An antibody Fv against a DUF2384 domain-containing protein

The starting design was an antibody Fv set against a DUF2384 domain-containing protein from Verrucomicrobiales, with both of its chains gathered around a short target loop and the helices on either side.

Target sequence: MNKVREGLSFDEFHAMQEIPGVTEEKMGALLGMSRATLHRRKNTGFLDRAESDRLVRYARVFRTVRDFHRNQETAARWLNSPEMAFNYENPLDYADTEIGAREVEALIWRIENGVPN

Starting design: VH: EVQLQESGPSLVKPSQTLSLTCSVTGDSVSSGYWSWIRKFPGNKLEYMGYIEYKGDTYYHPSLKSRISITRDTSKNQYYLQLNSVTTEDTATYYCARSNLDYWGQGTSVTVSS VL: DIVLTQSPATLSVTPGDSVSLSCRASQSVKDNLHWYQQKSHESPRLLIKYASTRESGIPSRFSGSGSGTDFTLSINSVETEDFGMYFCQQSKTDPETFGGGTKLEIK

Predicted complex (target, then binder):
Amino acid sequence: MNKVREGLSFDEFHAMQEIPGVTEEKMGALLGMSRATLHRRKNTGFLDRAESDRLVRYARVFRTVRDFHRNQETAARWLNSPEMAFNYENPLDYADTEIGAREVEALIWRIENGVPN
Amino acid sequence: EVQLQESGPSLVKPSQTLSLTCSVTGDSVSSGYWSWIRKFPGNKLEYMGYIEYKGDTYYHPSLKSRISITRDTSKNQYYLQLNSVTTEDTATYYCARSNLDYWGQGTSVTVSS
Amino acid sequence: DIVLTQSPATLSVTPGDSVSLSCRASQSVKDNLHWYQQKSHESPRLLIKYASTRESGIPSRFSGSGSGTDFTLSINSVETEDFGMYFCQQSKTDPETFGGGTKLEIK
């Protein structure tokens, strides 16, 4: 008898998808899903452990960015626009590693605090 | 502690320009977002616009042709200009930080002949 | 523009009563809904952010709930200092908008 796999729900996936304002396919790709895997997760209703861990990382970054920007639409535009600090990569794409995610958060902190070193 | 304080005229004639100053202490106008909000008679609040850390602005579409928000980082102030005012612009005007967590005390402006 | 409709317009209560204030959005704002209090001759004060998160320093008798289009601010055991205007505000999309307010007054 196989144990049911624990993971975040697909409703939590959709909640995080809304902040950057990206397609379901784009959000799935950020979590390391192929189109086939995304389809399976929609049918089972929950993510696996690795996908859930990545979603938690994105949730942390997205909430930090949303809290800084005036509103969610402005946060989404910033996440999806070239950022000079990231060699003109989008912050959303830059955050696909833990190091990149931390650098996005650090940039927000520096802006909030007026040019920290 | 962050403090914001509005200053400017309390009476402006129709067709003139309303000019207000927000003086900020305890934070920098060169970081984050800095907003103007007004409250009309009858308690209706309107978000007018902001200036943000890069110096870019956003304006409410209904005001876009007559509003300007600017700043002076050396004085740690930011400003509202509203051109061609009418009696419909009579309101209490507030400046506010970022998440609208700190507001100025408000300044009452009447537009009347 | 996202229209926020607050009800009732006025709520008359006795100190010690528990009350609920409603805010309905014309389209989903998810959790991008915030609550403010404004007493006479004062500036607005942020109470609740993101539907349910109490701002630092706000008494625990204030709580927020809801998601999407229907939101509630609850005040358990109203105190005399709680009388005044209450506004909801959405930060989902530009232009940001406020509700028309609910006046909480003494019966």

Residues are numbered sequentially along each chain, not by an antibody scheme. All structures and outcomes here were computed rather than measured, so even plausible effects on binding remain predictions.

Heavy-chain Y33 lay against target F68, H69 and T74, while heavy-chain Y53 touched F68 and I111 and hydrogen-bonded to W78. Light-chain D31, N32 and Y50 surrounded target R66, and CDR-L3 ran along target N71 to E73. Each new design was made from the best one so far, called the template, and compared with it.

Heavy-chain S98M + light-chain D31E scored below the template. Serine had only grazed target R70, and methionine reached T74. However, light-chain position 31 lost its salt bridge to target R66, and neighbouring N32 lost its hydrogen bond to the same arginine. Glutamate keeps the charge of aspartate but carries it farther out, which may have spoiled the fit, though neither mutation was tested alone.

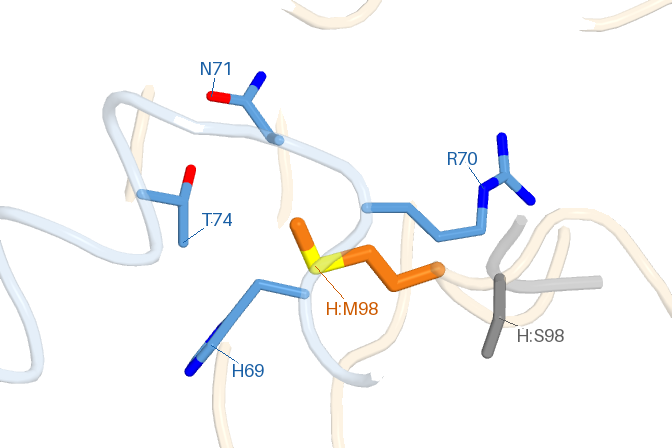
Heavy-chain S98M is shown with the old side chain in gray, the new one in orange, and target H69, R70, N71 and T74 in blue. Throughout, dashed lines are the polar contacts of just the one model drawn; a bond that most other predictions lack is treated as absent in the text.

Heavy-chain G32V + Y53R also scored below the template. Valine rested on target F68, which glycine had hardly reached. Arginine kept the contact with target I111 and formed a salt bridge to E83, but gave up the tyrosine's packing on F68 and its hydrogen bond to W78. An aromatic ring may suit this largely hydrophobic patch better, although the valine could share the blame.

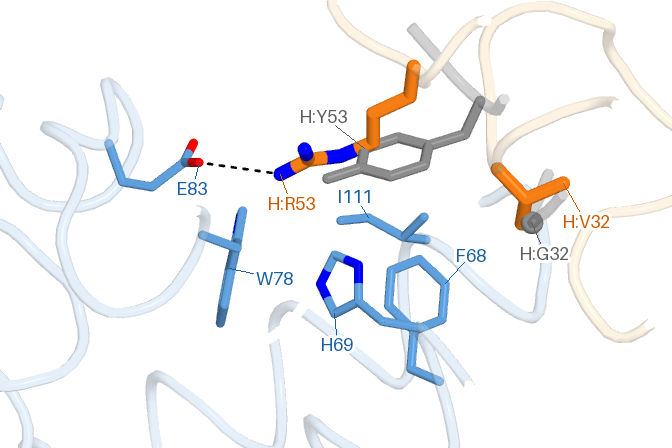
Heavy-chain G32V + Y53R is shown with target F68, H69, W78, E83 and I111.

With light-chain Y50I + D94T, the design scored far below the template. The tyrosine had leaned on target R66 and hydrogen-bonded to D67, while the aspartate had bonded to N71 and paired with R77. The mutant could not be placed reliably on the target, so losing these interactions is only a possible explanation.

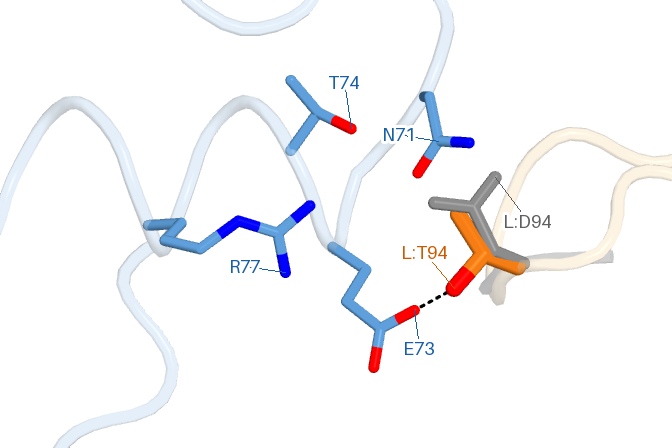
Light-chain D94T is shown with target N71, E73, T74 and R77.

Heavy-chain S31W scored about level with the template and was not kept. Serine had skimmed target I111, E112 and G114, whereas tryptophan settled against I111 and G114. Elsewhere, light-chain N32 lost its hydrogen bond to target R66, perhaps offsetting the added packing.

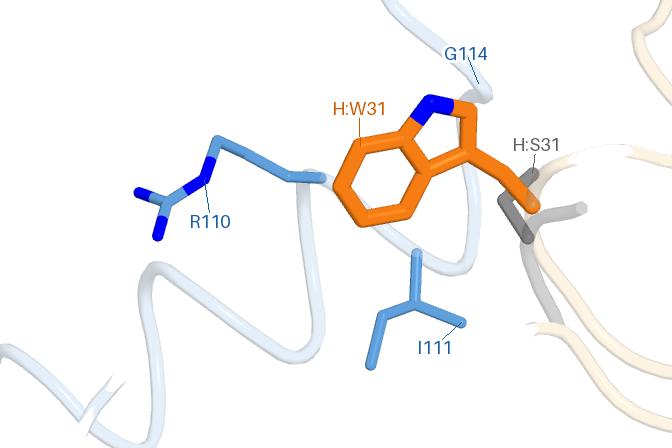
Heavy-chain S31W is shown near target R110, I111 and G114, with the old binder laid onto the new pose.

The pair heavy-chain S98G + light-chain Y50W scored below the template. Glycine gave up the serine's faint contact with target R70. Tryptophan preserved the hydrogen bond to target D67 and extended the packing from R66 to D67 and R70, but the bond between light-chain N32 and target R66 disappeared again. The bulkier ring or a more flexible CDR-H3 could have been responsible.

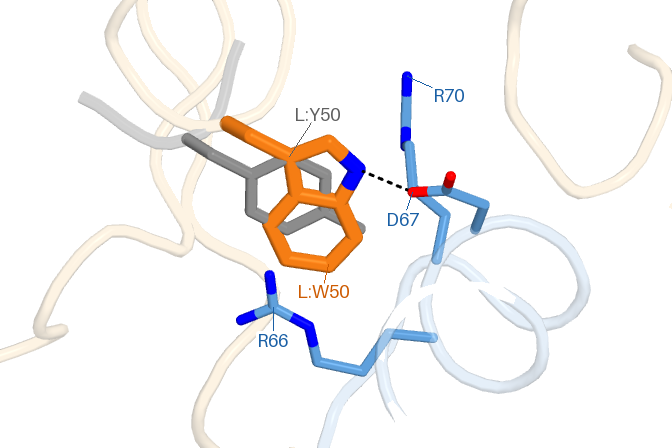
Light-chain Y50W is shown with target R66, D67 and R70.

Heavy-chain N99K + light-chain K92L scored above the template and replaced it. Where asparagine had only brushed target R70, lysine hydrogen-bonded to the backbone of R66, D67 and H69 and lay against D67. Exposed carbonyls at the end of a helix are natural partners for its positive charge. Leucine maintained the packing on target Q72 and added a backbone-to-backbone hydrogen bond with E73, while heavy-chain Y47 gained a bond to target R70. Either mutation, or both, may have supplied the gain.

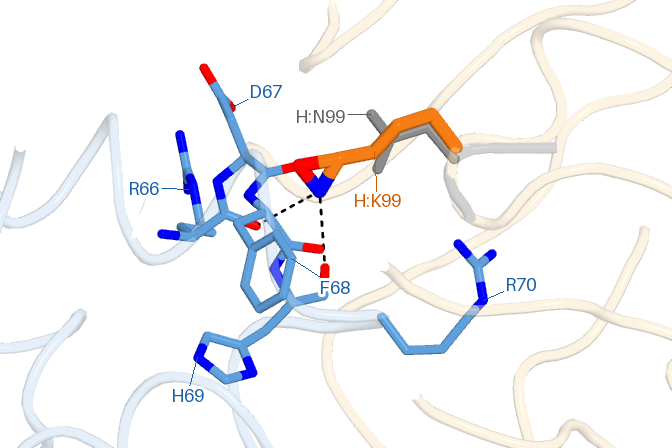
Heavy-chain N99K is shown with target R66, D67, F68, H69 and R70.

On this new template, light-chain S91P + D94S scored far below, and no dependable pose emerged. Light-chain S91 had shared a backbone hydrogen bond with target Q72, and D94 had bonded to target N71 and E73. Proline restricts the backbone and lacks an amide hydrogen, so it may have disrupted this pairing. Both designs that replaced D94 fared very poorly, however, so that loss was also suspect.

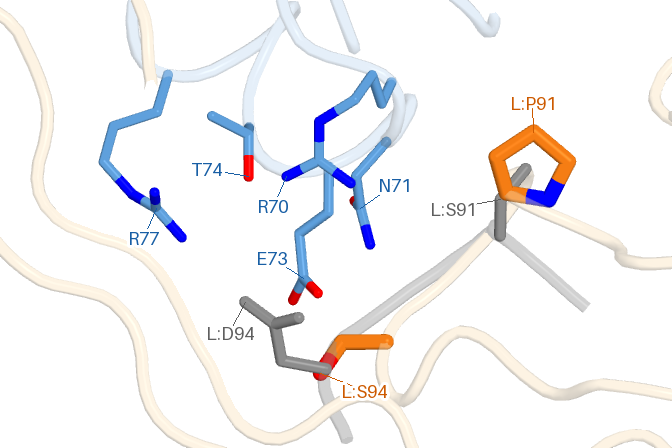
Light-chain S91P + D94S is shown with target R70, N71, E73, T74 and R77.

Heavy-chain G32R scored above the template and was carried forward. Glycine had made only glancing contact with target F68 and I111, but arginine lay along E112 and formed a salt bridge with it. Heavy-chain S31 and K99 gained hydrogen bonds to the target backbone at I111 and R70 respectively, although K99 stopped packing against D67. The likely benefit was a long, positive side chain reaching an available acid.

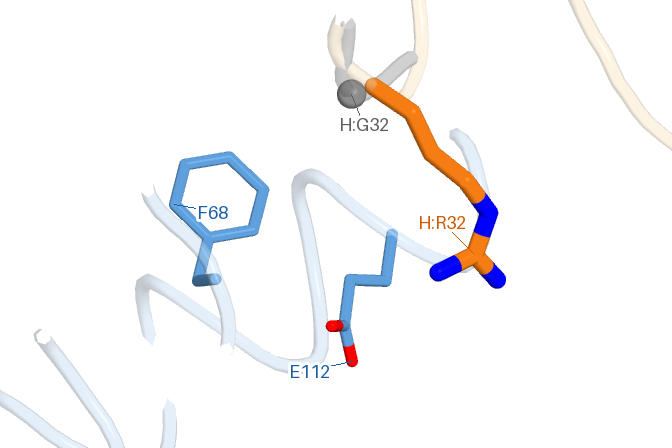
Heavy-chain G32R is shown with target F68 and E112.

The design carrying heavy-chain Y33F scored far below the template. Tyrosine had nestled among target F68, H69, R70 and T74, with a hydrogen bond to H69. Phenylalanine lacks only the hydroxyl, yet the antibody adopted a different pose, putting this residue against target W109, R110, N113 and V115. The outcome therefore reflected a rearranged interface and could not be read as the value of that hydrogen bond.

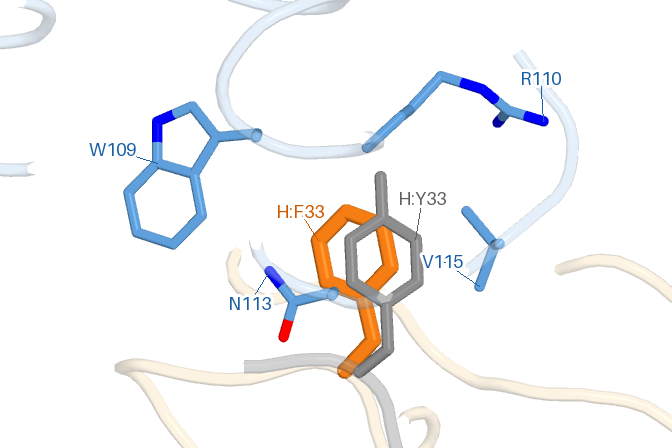
Heavy-chain Y33F is shown near target W109, R110, N113 and V115, with the old binder laid onto the new pose.

Heavy-chain Y33S + light-chain E96D scored below the template. Serine retained just a trace of the tyrosine's contacts, at target R70. Aspartate kept the glutamate's salt bridge to R70 but lost its packing on R70 and N71 and its hydrogen bond to N71. Both side chains had become shorter, and this design alone could not separate their effects.

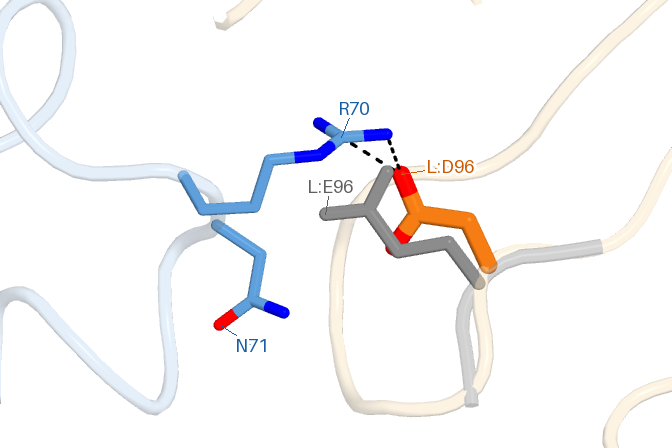
Light-chain E96D is shown with target R70 and N71.

Heavy-chain S31N scored about the same as the template, which stayed in place. The hydrogen bond to the target backbone moved from I111 to E112, and the packing spread from E112 to include I111. Heavy-chain K99 also regained its contact with target D67. This looked like an even exchange between small polar residues.

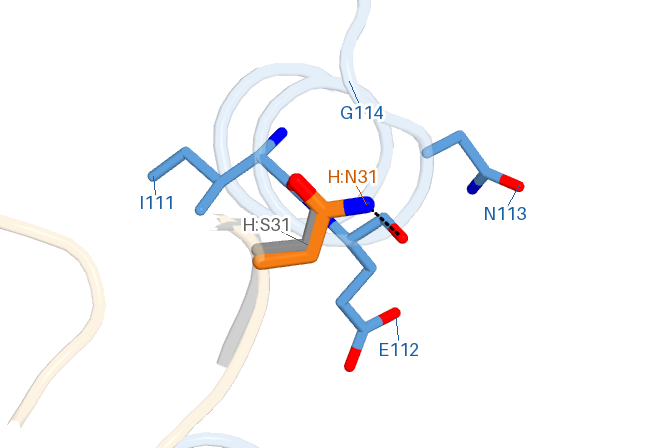
Heavy-chain S31N is shown with target I111, E112, N113 and G114.

Heavy-chain S31N + light-chain K30S scored above the template, and both mutations were kept. Asparagine made the same contacts as it had alone. On the light chain, lysine had rested against target E18 without a salt bridge, whereas serine formed a hydrogen bond to it. Since S31N alone had changed little, K30S appeared to make the difference, at least in its company. A well-placed hydroxyl may offer more than an opposite charge that is merely nearby.

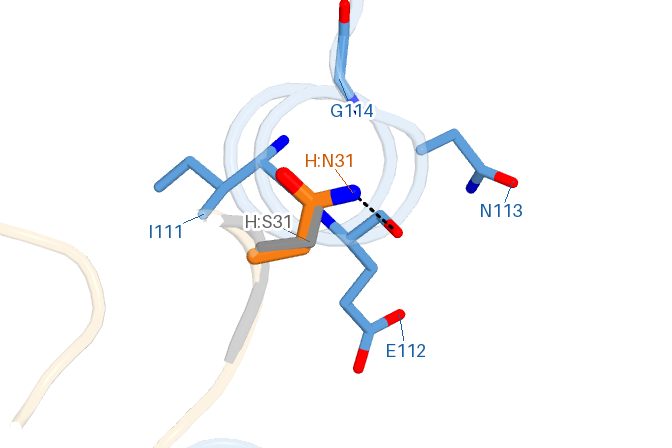
Heavy-chain S31N is shown in the paired design with target I111, E112, N113 and G114.

Combining heavy-chain S98I + light-chain Y50F gave a design that scored below the template. Isoleucine lay against target H69 and R70, but the backbone hydrogen bond that serine had made to R70 was gone. Phenylalanine still touched target R66 but had no hydroxyl to offer D67. Both mutations removed polar interactions from a highly charged surface, a plausible reason for the decline.

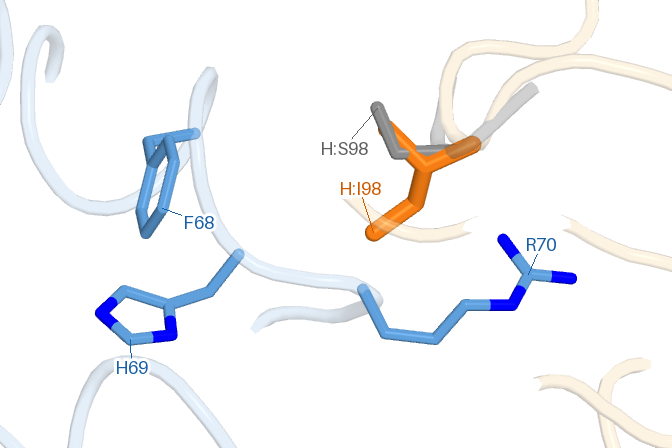
Heavy-chain S98I is shown with target F68, H69 and R70.

Light-chain S30E scored on a par with the template and was not adopted. Glutamate lost the serine's hydrogen bond to target E18 and brought a like charge against it, but found a new bond to Q72. Light-chain Y50 also lost its bond to target D67, and light-chain E96 its packing on R70. The contacts did not readily explain why this cost so little.

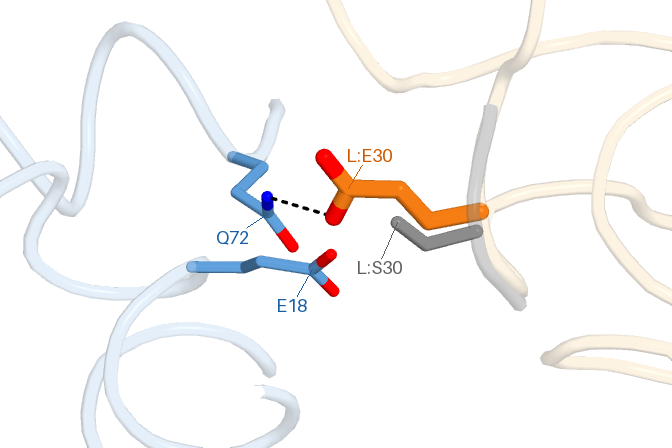
Light-chain S30E is shown with target E18 and Q72.

With heavy-chain S98N, the design scored about level, leaving the template unchanged. In place of the serine's backbone bond to target R70, asparagine hydrogen-bonded to R70 and to the backbone of F68. A compact polar residue seemed to fit here, though the extra bonding brought no clear advantage.

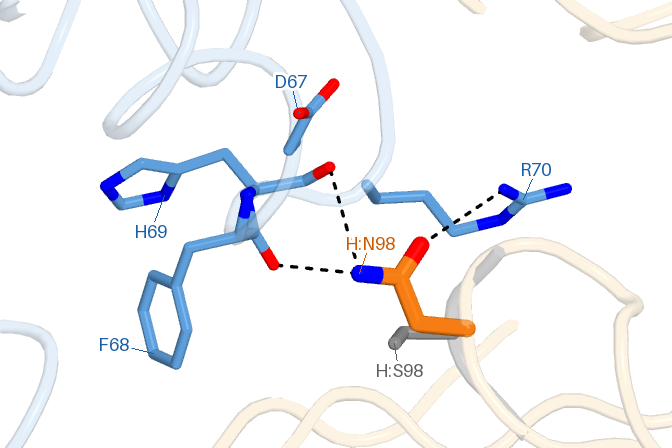
Heavy-chain S98N is shown with target D67, F68, H69 and R70.

Heavy-chain Y33S on its own scored about the same as the template and was not retained. Serine made no lasting target contact, giving up the ring's packing and the hydrogen bond to H69. Loss of that bond therefore could not by itself explain Y33F, and the contacts left the contrast unresolved. The result also pointed to light-chain E96D as the likelier cost in the earlier pair, although the templates differed.

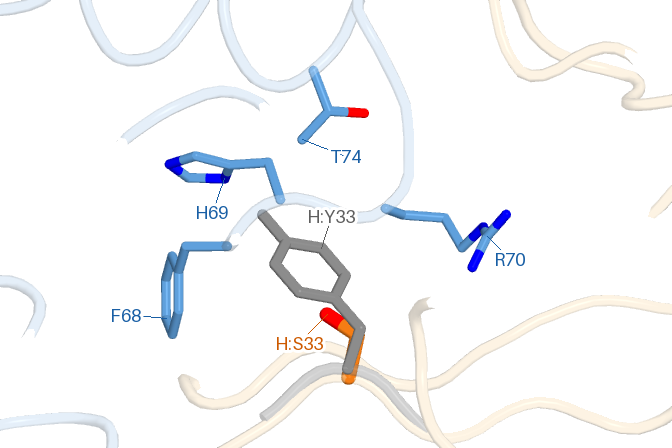
Heavy-chain Y33S is shown with target F68, H69, R70 and T74.

The best design overall carried heavy-chain S31N + G32R + N99K and light-chain K30S + K92L. It scored far above the starting design, and its interface was predicted with confidence.

Final design: VH: EVQLQESGPSLVKPSQTLSLTCSVTGDSVSNRYWSWIRKFPGNKLEYMGYIEYKGDTYYHPSLKSRISITRDTSKNQYYLQLNSVTTEDTATYYCARSKLDYWGQGTSVTVSS VL: DIVLTQSPATLSVTPGDSVSLSCRASQSVSDNLHWYQQKSHESPRLLIKYASTRESGIPSRFSGSGSGTDFTLSINSVETEDFGMYFCQQSLTDPETFGGGTKLEIK

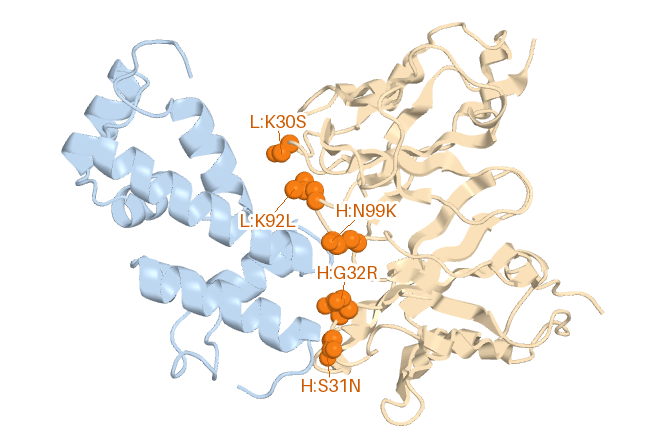
The whole final complex is shown with the target in pale blue, the binder in pale orange, and side chains that differ from the start as orange spheres.

Taken together, the predictions favored a binder that held target R66 to T74 through well-placed polar groups and reached outward to E112 and E18. On the heavy chain, this meant arginine at 32 for target E112, tyrosine at 53 against F68 and I111, and serine or asparagine at 98 beside R70, which heavy-chain Y47 and Y50 also contacted. Heavy-chain K99 and light-chain L92 were favored as a pair, although in the final model the lysine kept only its packing against target D67. Heavy-chain position 31 tolerated both small and large residues.

On the light chain, the favored designs kept D31, N32 and Y50 around target R66 and D67, S91 and D94 along N71 to E73, and a glutamate at 96 long enough to engage both R70 and N71. Serine was preferred to lysine at light-chain position 30, with glutamate about as good. The predictions argued against phenylalanine at heavy-chain position 33 and, less certainly because the mutations came in pairs, against proline at light-chain 91, replacing light-chain Y50 or D94, changing the length of the acids at light-chain 31 and 96, and glycine or hydrophobic residues at heavy-chain 98.